# Substitutions in a minibinder against bacterial L-rhamnose mutarotase

Target, bacterial L-rhamnose mutarotase: MQKFGQVIRLKPEHYDEYVKAHAEVWPEVLAQIKASHIQNYSIFHHDGLLFAYFEYVGHDFEGDMAAMAADPITQKWWAWMKPMQQPLPEAGEAWWQNMEQVFELN

Starting minibinder: GAEEILRRARELFREAGPKYAPLFPQFLREYREILEEGRRRGLSEEEVYRRALELYELYERALDYAAKGIMPQ

Here is the predicted structure of the unmutated complex.
């Protein structure tokens, strides 16, 4: 199992739209996330930053992410989400910045 | 034409590498469905080409996102 912690900026003018969208995520998007072997996916907001946590329990992360990205409903959802977010400078080409895990208790 | 899209898709998957090769059969099925619907409905060559191009661009983006780890949730 891999644990991911990620951070990105949410544009302040899109806060209400983003939160409302995530209260009612499209069922096909949720199904694809589960089919990609992702679990315990949470997104938190504080002071213009979004913090995501999820766990990956599959065997081929890059293959599962490619299959998720090839889902046309998921791409429509992502096309809606991307303009609301601003990647941090250190993220490079990756949209969300992966954070270093510094503590764990199972 | 639409046949050019298939050639470009073969090159796209070849360049992406063997880890993404399992997605090509899925692309090919969807591509063939576009051609079959075009014949069944009498769609113009231009409309079939546009639909095939949209499919190609979906997979181009998917492979790019996967290689970069992009998941804009």
């Amino acid at each position: 199992m891999q644990k991911f912690g990620q951070v990105i900026r949410l544009k302040p003018e899109h806060y209400d739209e983003y939160v409302k969208a995530h209260a009612e995520v499209w069922p096909e998007v949720l199904a694809q996330i589960k089919a990609s072997h992702i679990q315990n996916y949470s997104i938190f907001h504080h002071d213009g930053l979004l913090f995501a946590y999820f766990e990956y329990v599959g065997h081929d992360f890059e293959g599962d992410m490619a299959a998720m990205a090839a889902d046309p409903i998921t791409q429509k959802w992502w096309a809606w989400m991307k303009p609301m977010q601003q990647p941090l400078p250190e993220a490079g080409e990756a949209w969300w910045q992966n954070m270093e895990q510094v503590f764990e208790l199972n | 034409g639409a046949e050019e899209i298939l050639r470009r898709a073969r090159e796209l998957f070849r360049e992406a590498g063997p880890k993404y090769a399992p997605l090509f059969p899925q692309f090919l099925r969807e591509y063939r469905e576009i051609l079959e619907e075009g014949r069944r409905r009498g769609l113009s060559e231009e409309e079939v080409y546009r639909r095939a191009l949209e499919l190609y661009e979906l997979y181009e983006r998917a492979l790019d996102y996967a290689a970069k780890g992009i998941m804009p949730q």

Every structure and every effect on binding described here comes from computation rather than experiment.

## Design 1: A62→S, P72→A and Q73→H

In the presence of A62→S, P72→A and Q73→H, predicted binding appears greatly diminished relative to the starting design. Originally, A62 in binder helix 3 rests on target A69 and A70. In the terminal loop, binder P72 lies against target W78, K82 and W95, while Q73 hydrogen-bonds to target Y18, W77 and Q85. The variant has no reliable bound arrangement, so the damage cannot be localized. The starting design remains the current lead.

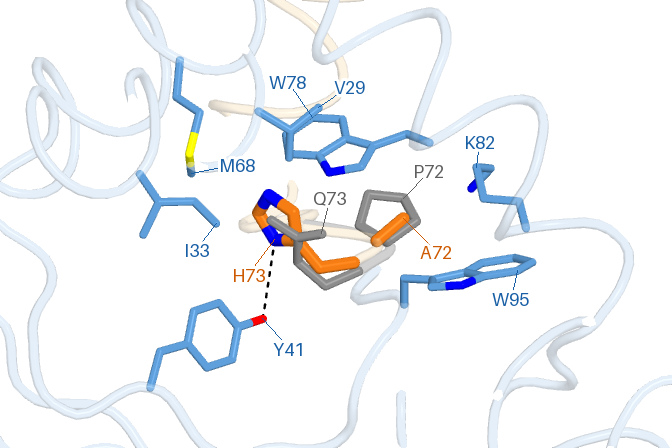
Q73→H and P72→A near target Y41, W78 and W95, with old side chains gray, new ones orange and target residues blue. The close-ups each come from a single predicted structure, whose polar contacts are dashed; the discussion ignores those that don't recur across predictions.

## Design 2: L23→I, Y59→L and Y65→W

Relative to the current lead, the design with L23→I, Y59→L and Y65→W probably binds far worse. In the lead, L23 of helix 2 covers target A66 and A67, while Y59 and Y65 of helix 3 meet target A70 and W78, respectively. The replacements stay hydrophobic, yet the complex cannot be modelled convincingly, suggesting that shape matters at one or more of these sites.

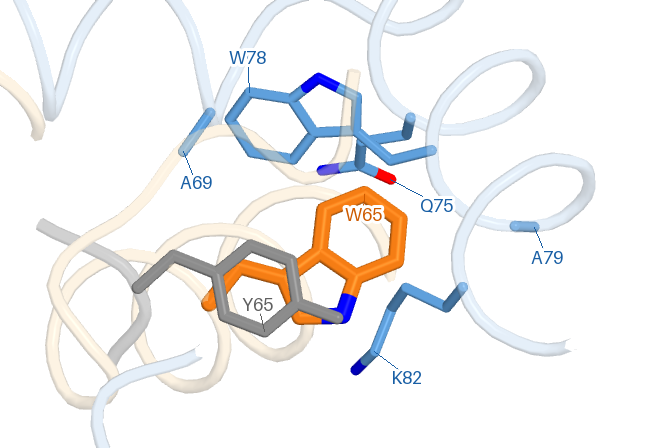
Y65→W beside target Q75, W78 and K82.

## Design 3: Q73→F

Under Q73→F, predicted binding is better. The binder's last residue keeps its backbone hydrogen bonds to target Y18 and Q85 and gives up the one to W77. Glutamine leaned on target Y41, whereas the phenyl ring reaches H22, V25, V29, I33, Y41, I43 and W77. Filling this largely hydrophobic pocket evidently outweighs the lost polar bond. This design becomes the current lead.

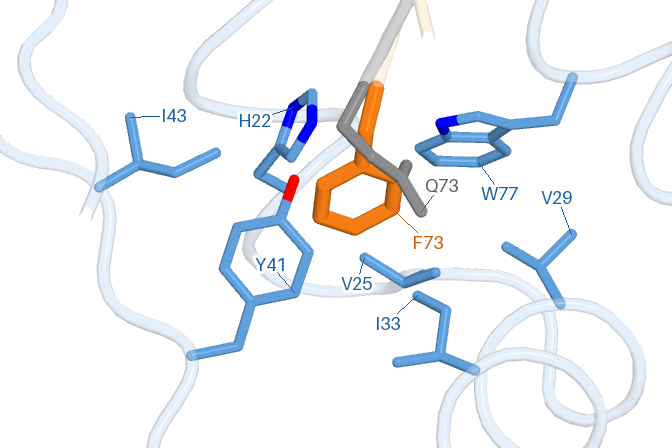
Q73→F among target H22, V25, V29, I33, Y41, I43 and W77.

## Design 4: Q26→R and M71→F

When it comes to Q26→R and M71→F, modelled binding gets better. In binder helix 2, Q26 only grazed target A70. Arginine lies against it and hydrogen-bonds to the backbone of target A67 and A70, a role suited to its long reach and hydrogen-bond donors.

In the loop, M71 touched target Y41, F54, M68 and W78, whereas F71 sits against M65 and W78, keeping the backbone bond to W96. Binder G69 also gains a main-chain hydrogen bond with target W95. Either substitution may contribute, and both pass into the new lead.

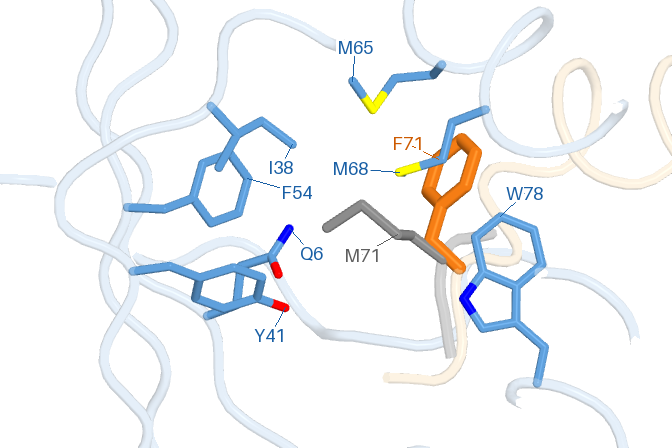
M71→F near target Y41, F54, M65, M68 and W78.

## Design 5: R26→W and F71→M

In the presence of R26→W and F71→M, predicted binding appears diminished. Tryptophan touches target A67 but lacks arginine's hydrogen bonds, and methionine returns to its former neighbors. Binder L23 loses contact with target A67, and binder G69 loses its bond to target W95. The missing hydrogen bonds plausibly explain the decline, and the lead keeps R26 and F71.

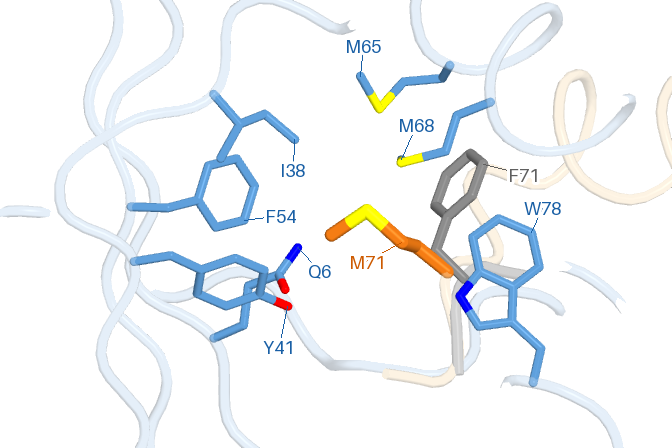
F71→M near target Y41, F54, M65, M68 and W78.

## Design 6: R26→K and A62→R

Relative to the current lead, the design with R26→K and A62→R probably binds much worse, and its position on the target is uncertain. Lysine retains the charge but may not bridge the backbone of target A67 and A70 as arginine does. At binder position 62, a long charged chain replaces a methyl group facing target A69 and A70, where it could cause crowding.

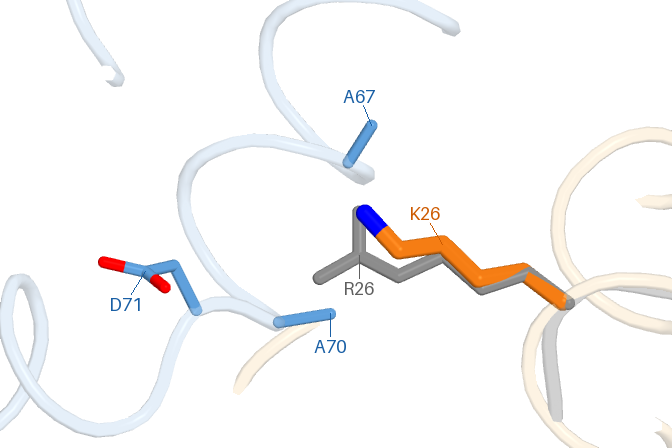
R26→K near target A67, A70 and D71, with the variant laid onto the earlier design's pose.

## Design 7: A62→G, P72→V and F73→Y

Under A62→G, P72→V and F73→Y, computed binding is worse. Glycine only brushes target A69 and A70, while valine keeps proline's partners and adds target M81. Tyrosine leaves target H22, V25 and I43 and meets M68 and W78, perhaps because its hydroxyl suits the pocket poorly.

Binder Y65 gains a hydrogen bond to target K82, but the bonds from binder R26 to target A67 and from binder G69 to target W95 disappear. No single substitution can be blamed, and none is kept.

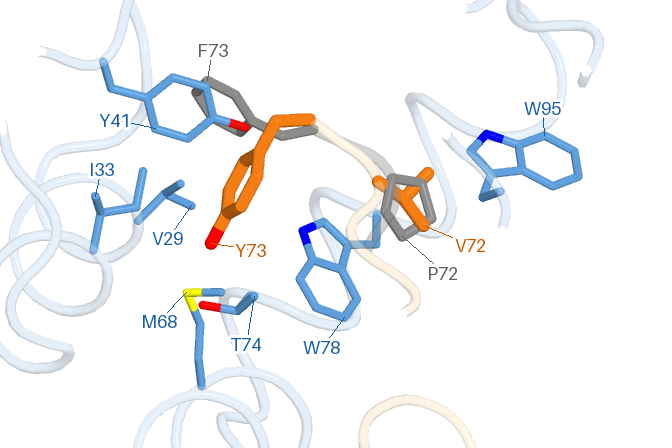
F73→Y and P72→V near target V29, I33, Y41, W78 and W95.

## Design 8: K68→V, F71→I and P72→Q

As for K68→V, F71→I and P72→Q, predicted binding gets far worse. At the end of binder helix 3, K68 skimmed target E93 and A94, whereas V68 contacts E93 and forms main-chain bonds with A94 and W95. Isoleucine leaves target W78 for I38, Y41 and F54 and loses the backbone bond to W96. Glutamine retains proline's partners, but binder G69 no longer bonds to target W95. The loop seems to settle less favorably despite its new contacts.

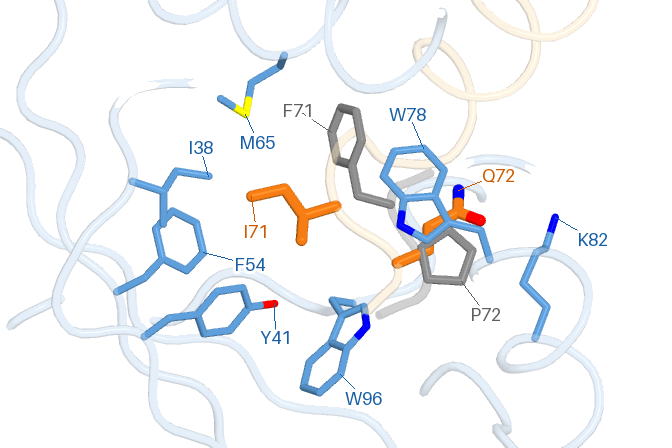
F71→I and P72→Q near target F54, M65, W78, K82 and W96.

## Design 9: P72→V

In the presence of P72→V alone, modelled binding appears diminished. Valine still touches target W78, K82 and W95 and adds a backbone hydrogen bond to W78, while binder F71 gains target I38, Y41 and F54. However, the backbone bonds from binder L58 to target Q75 and from binder G69 to target W95 are lost. Proline's ring probably holds the loop in a shape that suits the wider interface, and it stays in the lead.

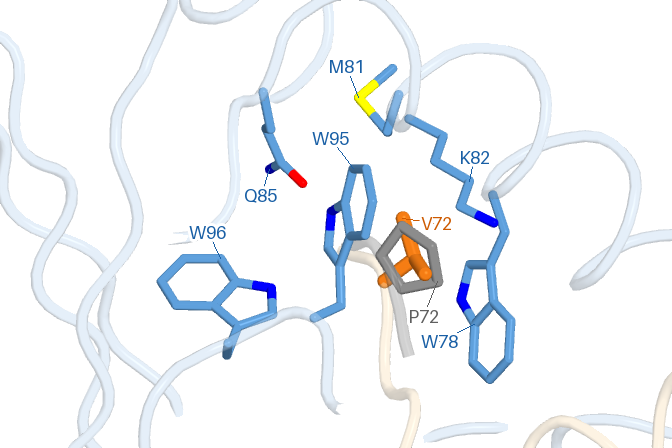
P72→V beside target W78, M81, K82 and W95.

## Design 10: L58→K

Relative to the current lead, the L58→K design probably binds far worse. In binder helix 3, leucine nestles against target A70, P72 and Q75, with a backbone hydrogen bond to Q75. With lysine, no trustworthy complex emerges. A flexible, charged chain is likely a poor replacement for branched hydrocarbon on this uncharged patch.

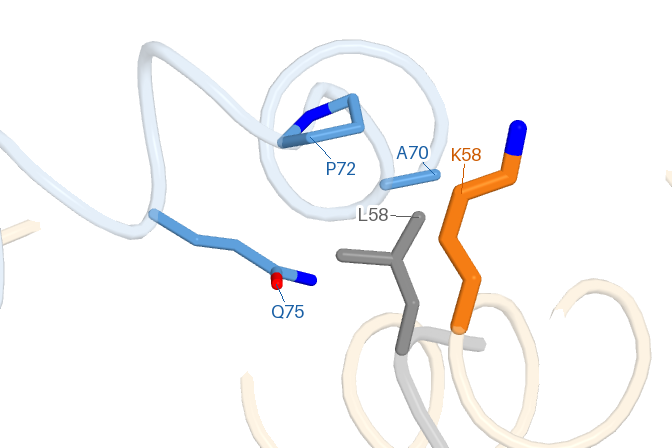
L58→K against target A70, P72 and Q75.

## Design 11: F71→L

Under F71→L, predicted binding is worse. Leucine preserves the contacts with target M65 and W78 and the backbone bond to W96, but the bond between binder G69 and target W95 vanishes. Because this substitution stands alone, it suggests that the broad aromatic ring seats the loop better than a smaller aliphatic group. The lead retains F71.

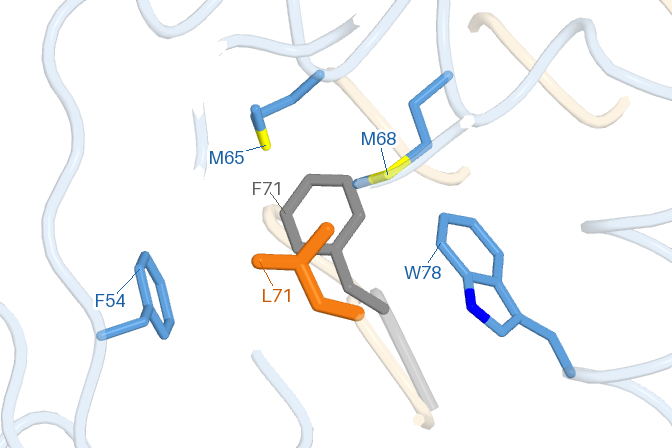
F71→L near target F54, M65, M68 and W78.

## Design 12: L23→Q, A66→K and F71→M

When it comes to L23→Q, A66→K and F71→M, computed binding gets much worse, with no dependable placement of the binder. In the lead, binder L23 and A66 both meet the target's own A66, so the variant brings polar and charged groups to a nonpolar junction. It also removes the ring beside target M65 and W78. The individual costs remain unresolved.

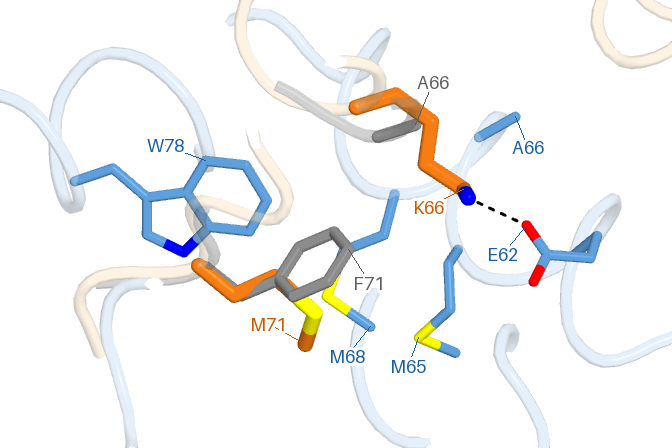
F71→M and A66→K near target E62, M65, A66, M68 and W78.

## Design 13: L23→A, A62→M and F73→L

In the presence of L23→A, A62→M and F73→L, predicted binding appears sharply diminished, and the bound geometry is unclear. Alanine may fall short of target A66 and A67, methionine may crowd target A69 and A70, and leucine may underfill the pocket around target I33 and W77. Hydrophobicity without matching size seems insufficient.

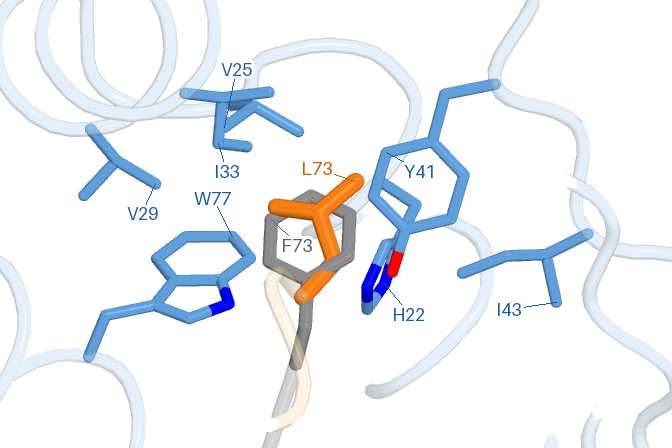
F73→L among target H22, V25, V29, I33, Y41, I43 and W77.

## Design 14: Y59→W, R61→I and F71→L

Relative to the current lead, the design with Y59→W, R61→I and F71→L probably binds far worse and yields no credible complex. Tryptophan adds bulk where tyrosine meets target A70, and isoleucine cannot reproduce the hydrogen bond from binder R61 to target Q75. F71→L alone was less damaging, so the helix 3 substitutions likely add to the loss.

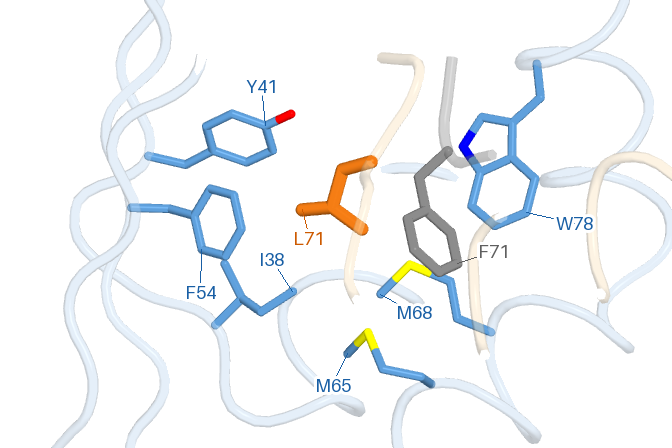
F71→L near target Y41, F54, M65, M68 and W78.

## Design 15: K19→R, Y59→F and R61→N

Under K19→R, Y59→F and R61→N, modelled binding is worse. In binder helix 2, K19 formed a salt bridge with target E62, whereas arginine still touches E62 but pairs with D60. Phenylalanine keeps tyrosine's contact with target A70, and the shorter asparagine touches target Q75 without hydrogen-bonding to it. The altered polar pairings may be responsible, and the lead is unchanged.

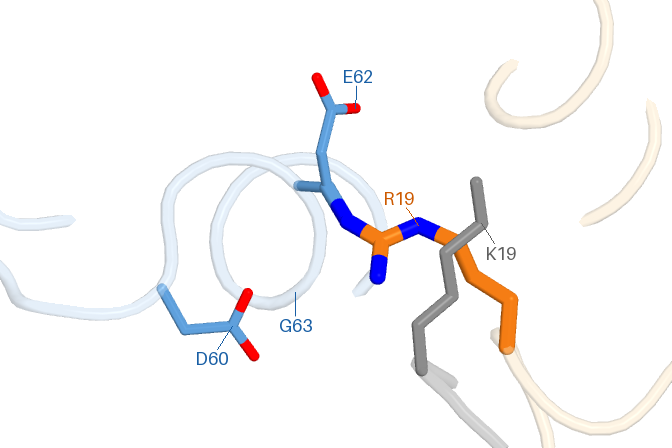
K19→R near target D60, E62 and G63.

## Design 16: R7→E, E45→P and D64→E

As for R7→E, E45→P and D64→E, predicted binding gets better. Binder position 7 lies in helix 1, and positions 45 and 64 lie in helix 3. None steadily touches the target before or after, so contacts do not explain the gain, though an effect on the binder's fold or charge distribution is possible. All three enter the current lead.

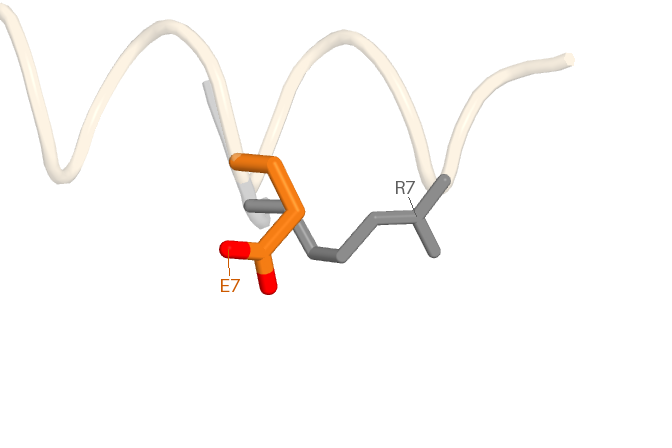
R7→E, with no target residue close enough to be drawn.

## Design 17: R26→Y, G69→I and P72→A

In the presence of R26→Y, G69→I and P72→A, computed binding appears greatly diminished, and no well-defined complex forms. Tyrosine replaces the arginine that bonds to the backbone of target A67 and A70. Isoleucine may resist the loop conformation in which glycine bonds to target W95, and alanine removes the proline ring beside target W78. None of these substitutions is kept.

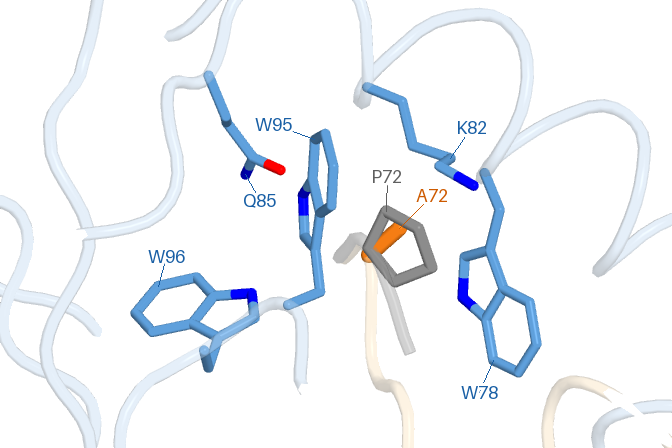
P72→A near target W78, K82, Q85, W95 and W96.

## The final design and the target's preferences

Design 16 is the best overall and is predicted to bind far better than the start, in a confidently modelled complex. It carries R7→E, Q26→R, E45→P, D64→E, M71→F and Q73→F.

Final minibinder: GAEEILERARELFREAGPKYAPLFPRFLREYREILEEGRRRGLSPEEVYRRALELYELYERALEYAAKGIFPF

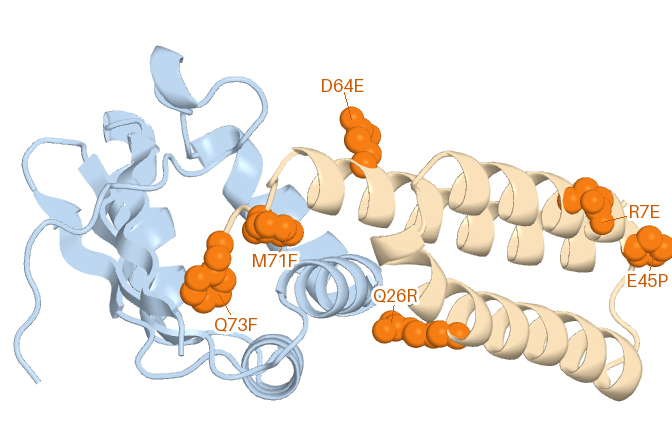
The whole final complex, with the target pale blue, the binder pale orange and side chains that differ from the start as orange spheres.

The predictions favor a terminal loop with three ring-bearing side chains. Binder F73 fills the pocket lined by target V29, I33, Y41 and W77, P72 shapes the loop beside target W78 and W95, and F71 rests against target M65 and W78. Each preference is supported by a single substitution. The main-chain bond from binder G69 to target W95 also seems worth preserving, since several weaker designs lose it.

On the binder's helices, the predictions favor hydrophobic L58 against target A70, P72 and Q75, where lysine is very costly. Evidence from combined substitutions, which is less certain, favors small alanines at 62 and 66, leucine at 23, tyrosines at 59 and 65, and lysine at 19 near target E62. It also favors long hydrogen-bond donors, with R26 reaching the backbone of target A67 and A70 and R61 reaching target Q75.

The predictions argue against placing charge or bulk on the target's alanine-rich helix, shrinking the loop's aromatic rings, or giving up its proline, even when a replacement adds contacts.